# Side-chain swaps in a minibinder against adenine phosphoribosyltransferase

Target, an arthropod adenine phosphoribosyltransferase: MDKKAKIELLRANLAEYPDFPKKGILFWDIFSILKEPELFHVLKDVLMETVKEIQPLPECIVALDARGFLFGPILSLELNIPFVPVRKPGKLPGELITSTYTKEYGEDSLALQLNSITNGQRVLIIDDLLATGGTLACAVEMVQKAGGNVIACLALIELEALNGRKLINKDIISLIKI

Starting binder: MSPEEQEEFAELAMMYLEQIAIYAAQYRENGGSPEHLAKLKKHTREYADRLRKEFGSVPQVERAIAPLYEAQDQANQ

Backbone model:
């Protein structure tokens, strides 16, 4: 099965939940894939095929809480490279690099641990969804403040109509474009 | 708006924006059909009305509604 066919299989098996968490929302549930080991292996294979196309290869995976954490450690183990989480301030111990970003409807803050990135280290940032781009742009800024070299950002789903790519001056790879 | 209400507002408005992008994609995938355009417009209006009803018809809420209609209109371009 080629990569395109694998992506189509994953898209077809995302469970949909209408009116969750609020009326009018159609929620796509990634756990519907993760609970089926066969589909979970397909997802892993697609992610690994995608990352191996990035040259030079990443030396560190940075992922955003919460759903980026489902994918980042898989890549870190398969590539034998560090995993570094990005979370809200207050969710990580030690000295932090923090950044505040303006999203469409307010401000939010993110953090990573100060010494988790090696200067010049090639970083892949991964998250589940690219919408307006504020979260990924903030993550790029923080990795750069830590001395890292962001070589790409990977999103499972991209909502193209929101043009989040425009905020991010790095290569963006998305698996499912909606 | 209290800090709690502000967080709820921002979260819901973002979810609506994301959902409009999904309906916009369905409209495009179906060749720009009148049926899918009507669905996109109906849901956009409903989301705007729900934000006004839940959080008030105030300038902060009206500013949040404009991006919803922008996302709808970009699908039709």
């Amino acid at each position: 099965m080629d990569k395109k066919a694998k992506i189509e299989l994953l898209r077809a098996n995302l469970a949909e939940y209408p009116d969750f968490p609020k009326k009018g929302i159609l929620f796509w549930d990634i756990f519907s894939i993760l609970k089926e080991p066969e589909l979970f292996h397909v997802l892993k294979d697609v992610l690994m095929e995608t990352v191996k196309e990035i040259q030079p290869l990443p030396e560190c995976i940075v992922a955003l809480d919460a759903r980026g954490f489902l994918f980042g450690p898989i890549l870190s183990l398969e590539l034998n490279i560090p995993f570094v989480p990005v979370r809200k301030p207050g969710k990580l111990p030690g000295e932090l690099i923090t950044s505040t970003y303006t999203k469409e409807y307010g401000e939010d803050s993110l953090a990573l641990q100060l010494n988790s990135i090696t200067n010049g280290q090639r970083v892949l940032i991964i998250d589940d969804l690219l919408a307006t781009g504020g979260t990924l742009a903030c993550a790029v800024e923080m990795v750069q403040k830590a001395g890292g070299n962001v070589i790409a950002c990977l999103a499972l789903i991209e909502l193209e109509a929101l043009n989040g790519r425009k905020l991010i001056n790095k290569d963006i790879i998305s698996l499912i474009k909606i | 708006m209290s800090p709690e209400e502000q967080e709820e507002f921002a979260e819901l408005a973002m979810m609506y924006l994301e959902q409009i992008a999904i309906y916009a994609a369905q409209y495009r995938e179906n060749g720009g059909s009148p049926e899918h355009l009507a669905k996109l417009k109906k849901h956009t209006r409903e989301y705007a009305d729900r934000l006004r009803k839940e959080f008030g018809s105030v300038p902060q809420v009206e500013r949040a509604i404009a991006p919803l209609y922008e996302a709808q209109d970009q699908a039709n371009q």

Every structure and binding outcome here is a computed prediction, with no measurement behind it.

Trial 1. Is the binder swap R50->E predicted to give stronger binding than the starting design? Prediction: No, binding is about the same. On the binder's second helix, R50 lies against target K23, putting positive charges close together. E50 removes that pairing but finds no lasting partner on the target, which suggests that the charge here matters little. The starting design remains the parent sequence, meaning the best design so far, on which each trial is built.

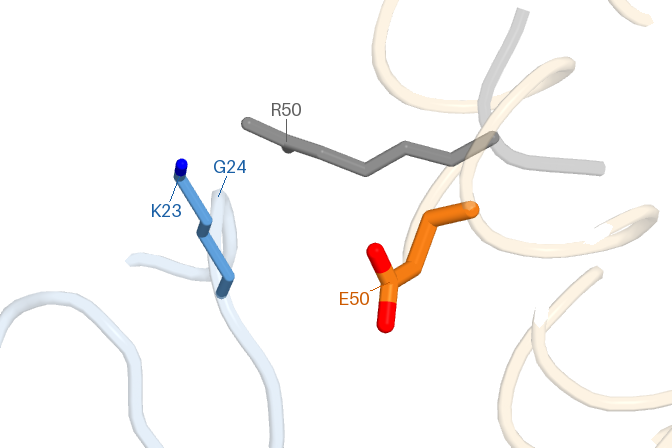
R50->E beside target K23 and G24, with the old side chain in gray, the new one in orange and target residues in blue. Throughout, dashed lines are the polar contacts of just the one model drawn; the text follows the consensus of the predictions, so the two can differ.

Trial 2. Before M15->Y + Y16->E + A25->S goes on the order sheet, is it expected to hurt binding? Prediction: Yes, binding suffers. In the parent sequence, these first-helix residues all meet nonpolar groups: M15 rests on target P21 and I25, Y16 on target I25, and A25 on target I178. The variant cannot be placed reliably on the target, so its contacts are unknown. Charged glutamate and polar serine may be poor partners for isoleucine, but no single swap can be blamed.

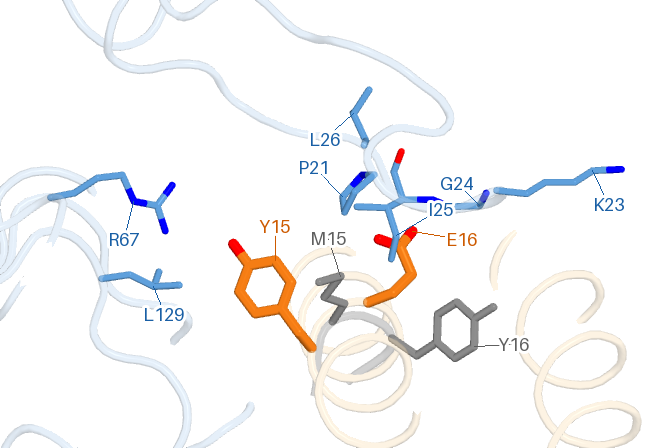
M15->Y + Y16->E laid onto the parent sequence's pose, with nearby target residues including P21, I25 and L26.

Trial 3. Does L12->F leave the target more firmly bound in the model than the parent sequence does? Prediction: No, about as firmly. Leucine and phenylalanine at this first-helix position both lean on target K22, whose hydrocarbon stem can presumably accommodate either. Elsewhere, binder I22 loses contact with target I178, and the charge of binder R50 is no longer close to target K23. The swap is not carried forward.

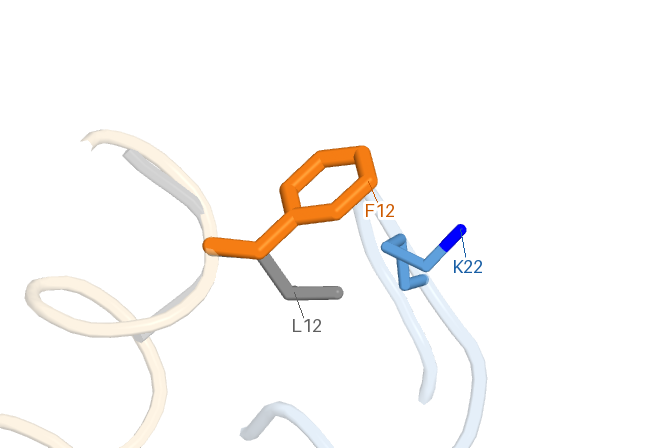
L12->F next to target K22.

Trial 4. Does M15->W + E18->I + R28->Y bring stronger predicted binding than the parent sequence? Prediction: No, binding weakens. Along the binder's first helix, M15 covers target P21 and I25, E18 lies against target A131 and L159, and R28 only grazes target A161. No dependable bound arrangement emerges after the swaps. Their separate effects are unknown, but trading charged side chains for more hydrophobic ones is evidently no guarantee of a better fit.

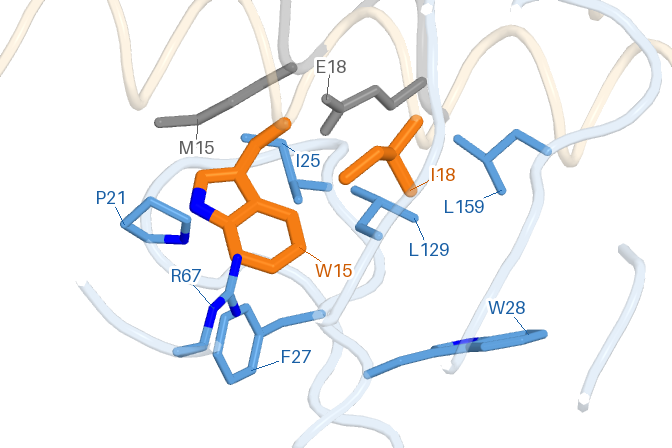
M15->W + E18->I among target residues including P21, I25, W28 and L159.

Trial 5. Before ordering L68->K, should we expect it to hurt binding? Prediction: Yes, binding suffers. L68, on the binder's third helix, only brushes target Y105, yet with lysine there the binder's placement becomes uncertain. So slight a contact does not explain the loss. One possibility is that leucine helps hold the binder's helices together, a job that a charged side chain would do poorly.

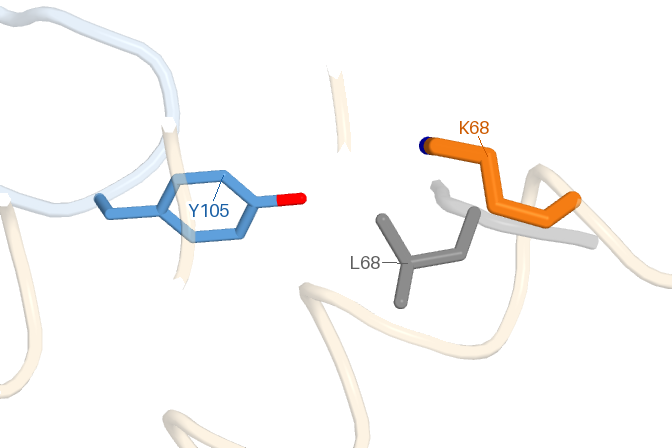
L68->K overlaid on the parent sequence's pose, near target Y105.

Trial 6. Is the target predicted to be held more firmly with M15->I + L17->K? Prediction: No, less firmly. On the binder's first helix, L17 nestles against target E104, Y105 and L162, while M15 meets target P21 and I25. The variant has no trustworthy docked position. Lysine might seem a natural partner for target E104, but burying its charge beside an aromatic ring and a leucine could be costly. The swap at position 15 may also contribute.

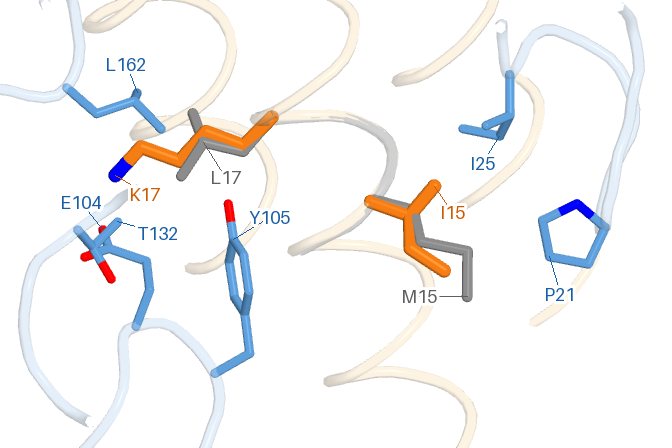
M15->I + L17->K laid onto the parent sequence's pose, with target residues including P21, I25, E104, Y105 and L162.

Trial 7. Does M15->G + E29->L strengthen computed binding relative to the parent sequence? Prediction: No, binding weakens. Glycine removes the side chain that covers target P21 and I25, and it also tends to destabilize helices. Binder E29, farther along the first helix, has no persistent target contact in the parent sequence. That makes glycine the likelier cause, although the swaps are not tested separately and the variant's modelled position is too uncertain to interpret.

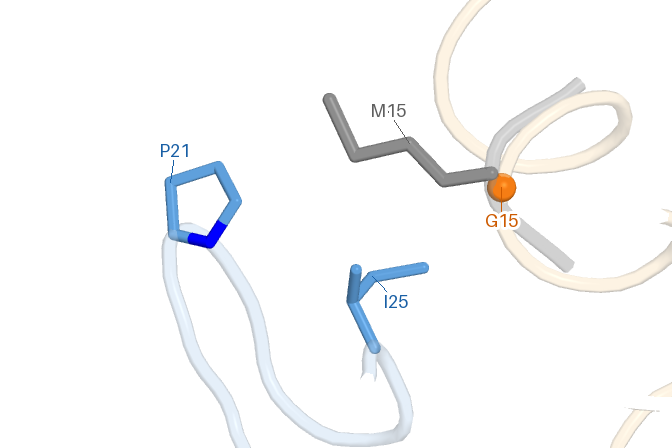
M15->G beside target P21 and I25.

Trial 8. If P67->R goes on the order sheet, is binding expected to suffer? Prediction: No, the swap actually helps. P67, on the binder's third helix, rests against target E104 and Y105. R67 keeps the contact with E104 and forms a salt bridge to it. Binder Q6 gains a hydrogen bond to the backbone of target Y105, while binder A64 loses its backbone hydrogen bond to that tyrosine and binder I22 parts from target I178. The new charge pair is a plausible source of the gain, and replacing proline may also steady the helix. This variant becomes the parent sequence.

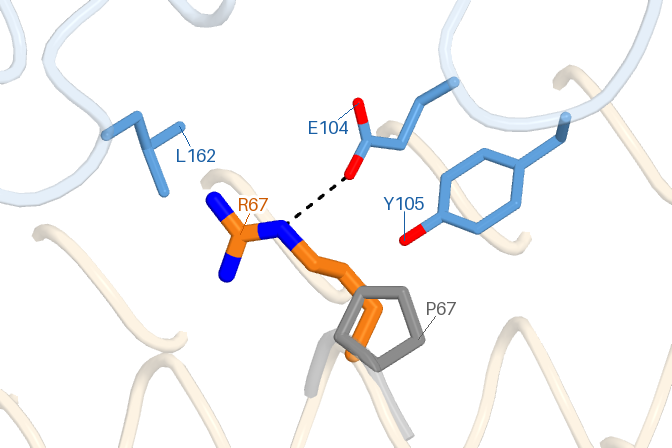
P67->R with target E104, Y105 and L162.

Trial 9. Does A13->I + A64->L + L68->M give a firmer modelled hold than the parent sequence? Prediction: No, a far weaker one. Binder A13 on the first helix and A64 on the third both sit against target Y105, which binder L68 touches lightly. The variant yields no reliable complex. The small alanines probably leave room for the tyrosine ring, and larger side chains may crowd it out, though this trial does not isolate any of the swaps.

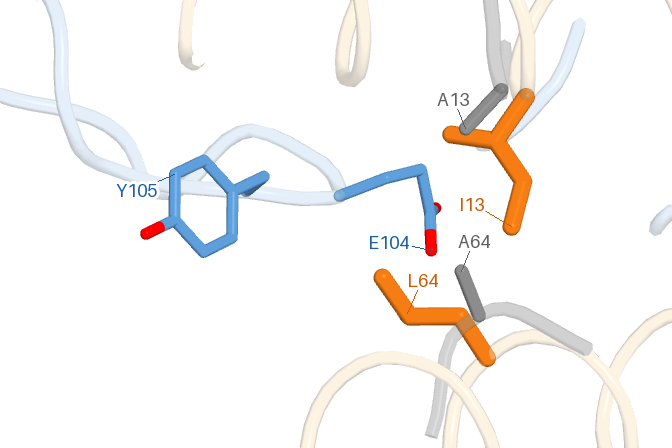
A13->I + A64->L near target E104 and Y105.

Trial 10. Is Q19->S + Y47->F predicted to bring stronger binding than the parent sequence? Prediction: Yes, much stronger binding results. On the binder's first helix, Q19 lies against target I25 and L26 and hydrogen-bonds to the L26 backbone. S19 keeps the bond without the packing. On the second helix, F47 stays against target G24 but lacks the hydroxyl with which Y47 bonds to that backbone. Binder Y23 now bonds there instead, and binder I22 and Y23 both settle onto target L26. Binder L12 leaves target K22, and the like-charge pairing of binder R50 with target K23 disappears. The smaller side chains may let their neighbors seat better, but the credit belongs to the pair. Both swaps enter the parent sequence.

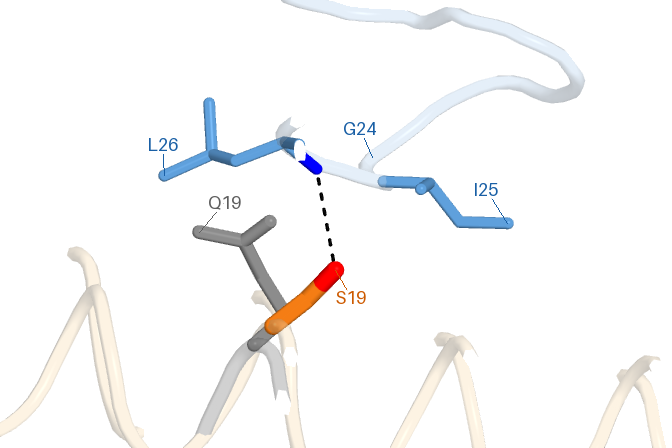
Q19->S alongside target G24, I25 and L26.

Trial 11. Before F9->D + A21->L + F47->Y is ordered, does the model say it hurts binding? Prediction: Yes, binding suffers badly. In the parent sequence, F9 skims target Y105, A21 fits against target L159 and L162, and F47 lies on target G24. The new contacts cannot be read because the variant's placement is unreliable. Leucine may be too bulky at position 21, aspartate may disturb the binder's own packing, and the restored hydroxyl may compete with binder Y23. Earlier designs dock with Y47, so that residue does not by itself rule out a predicted complex.

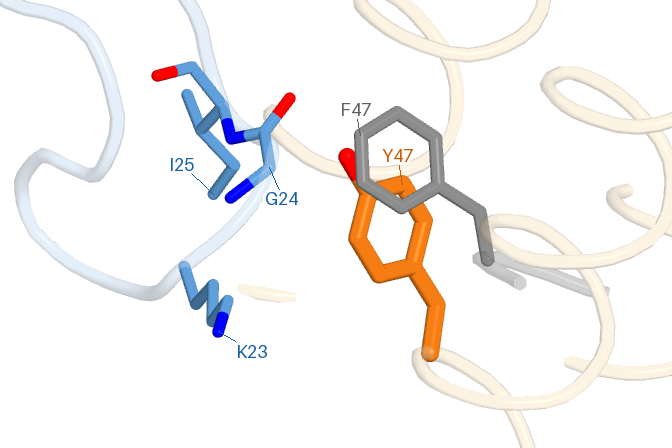
F47->Y beside target K23, G24 and I25.

Trial 12. Is A25->Y + R50->Y + A71->V expected to leave the target more firmly bound? Prediction: Yes, more firmly. On the binder's first helix, Y25 retains alanine's contact with target I178 and also reaches target R11, lying against it and forming a hydrogen bond. Binder R50, which in the parent sequence rests on target K23 and bonds to its backbone, gives way to a tyrosine that just grazes target K22. On the third helix, A71 brushes target L162, and V71 brushes A161 as well. Binder L12 regains target K22, while binder E29 loses a salt bridge that it has by now formed with target R11. The contacts point to Y25 as the likeliest contributor without proving it. All three swaps are carried forward.

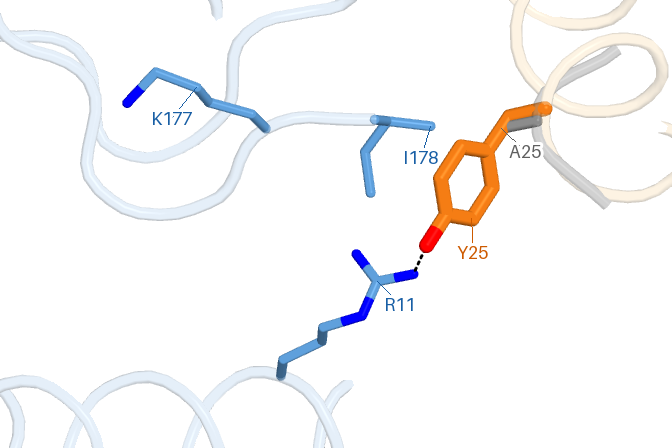
A25->Y with target R11, K177 and I178.

Trial 13. Does M14->W + M15->F produce stronger predicted binding than the parent sequence? Prediction: No, binding weakens. Binder M14 lies among target E104, Y105 and T132, whereas W14 keeps Y105 and exchanges the others for K103. Binder F15 preserves methionine's contacts with target P21 and I25 and adds F27, and binder H43 reaches target G24. However, binder L17 loses target E104, and binder E18 loses target A131. The rigid rings may shift the first helix out of a fit that flexible methionines allow.

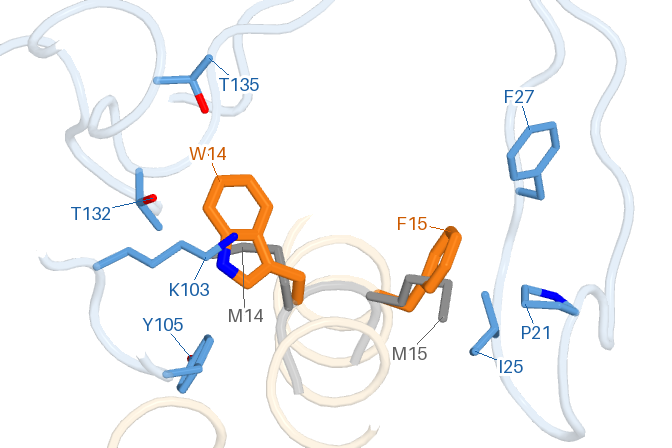
M14->W + M15->F among target residues including P21, I25, F27, K103, Y105 and T132.

Trial 14. Before A21->V + I22->W + F47->H joins the order, is it predicted to hurt binding? Prediction: Yes, binding suffers. Each new side chain keeps the old partners and finds more: V21 adds target A161 to L159 and L162, W22 adds target L159 and I178 to L26 and W28, and H47 adds target I25 to G24. Binder S19, Q26 and H43 also gain contacts along target G24 to L26. Yet binder M15, L17 and E18 lose their contacts with target I25, E104 and A131, respectively. Extra bulk at positions 21 and 22 may lever the middle of the helix away, though histidine could share the blame.

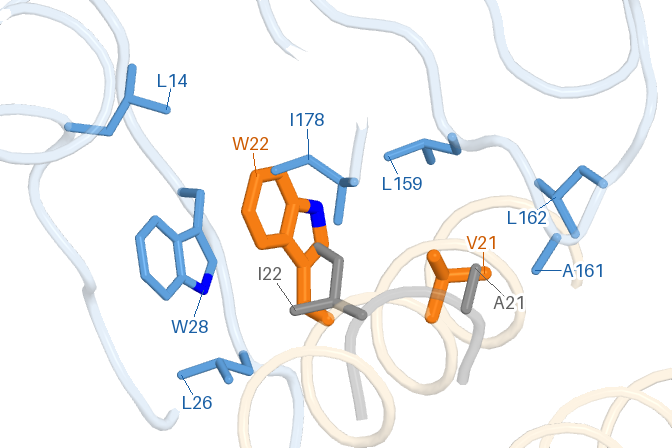
A21->V + I22->W with target residues including L26, W28, L159, A161, L162 and I178.

Trial 15. Does M15->V + Q74->V hold the target more firmly in the model than the parent sequence does? Prediction: No, less firmly. Binder M15 spans target P21 and I25, but the shorter valine reaches only I25. On the third helix, V74 loses glutamine's faint touch on target A161. Binder S19, Y25 and H43 gain contacts with target I25, W28 and G24, respectively, without making up the difference. Valine's limited reach and weaker preference for helices may explain the loss, though neither swap is tested alone.

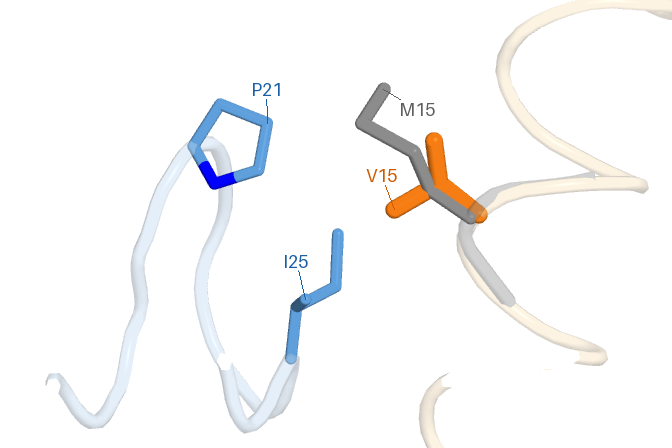
M15->V next to target P21 and I25.

The best design overall comes from trial 12 and carries Q19->S + A25->Y + Y47->F + R50->Y + P67->R + A71->V. Its interface is modelled with confidence, and its predicted binding is far better than that of the starting design.

Final binder: MSPEEQEEFAELAMMYLESIAIYAYQYRENGGSPEHLAKLKKHTREFADYLRKEFGSVPQVERAIARLYEVQDQANQ

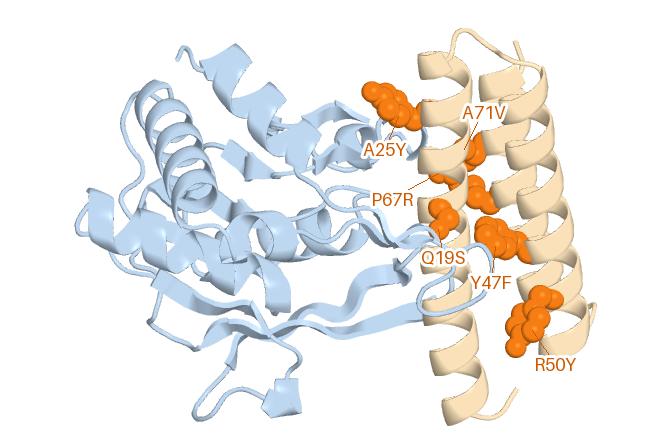
The whole final complex, with the target in pale blue, the binder in pale orange and the side chains that differ from the start as orange spheres.

The predictions favor a binder whose first helix carries most of the interface through closely fitted, largely nonpolar side chains. Around target Y105, they favor small alanines at binder positions 10, 13 and 64, together with M14 and L17. Binder M15 and Y16 cover target I25. Every variant replacing M15 fares worse, although each also carries other swaps. Binder E18 and the small A21 fit against target L159, while binder I22 meets target L26 and W28.

Around this core, the predictions favor well-placed polar groups. The clearest case is arginine at binder position 67, opposite target E104. Serine at 19 and phenylalanine at 47 are favored together, with binder S19 and Y23 bonding to the target backbone at L26 and G24. Tyrosine at 25, reaching target R11 and I178, is favored as part of a combined change. Positions 12 and 50 appear more tolerant.

The predictions argue against lysine at binder position 68. Less certainly, because those swaps come in groups, they also argue against charge at 16 or 17, glycine or valine at 15, and added bulk at 13, 14, 21, 22 or 64. On this target, they favor keeping the middle of the first helix seated over gaining contacts at its expense.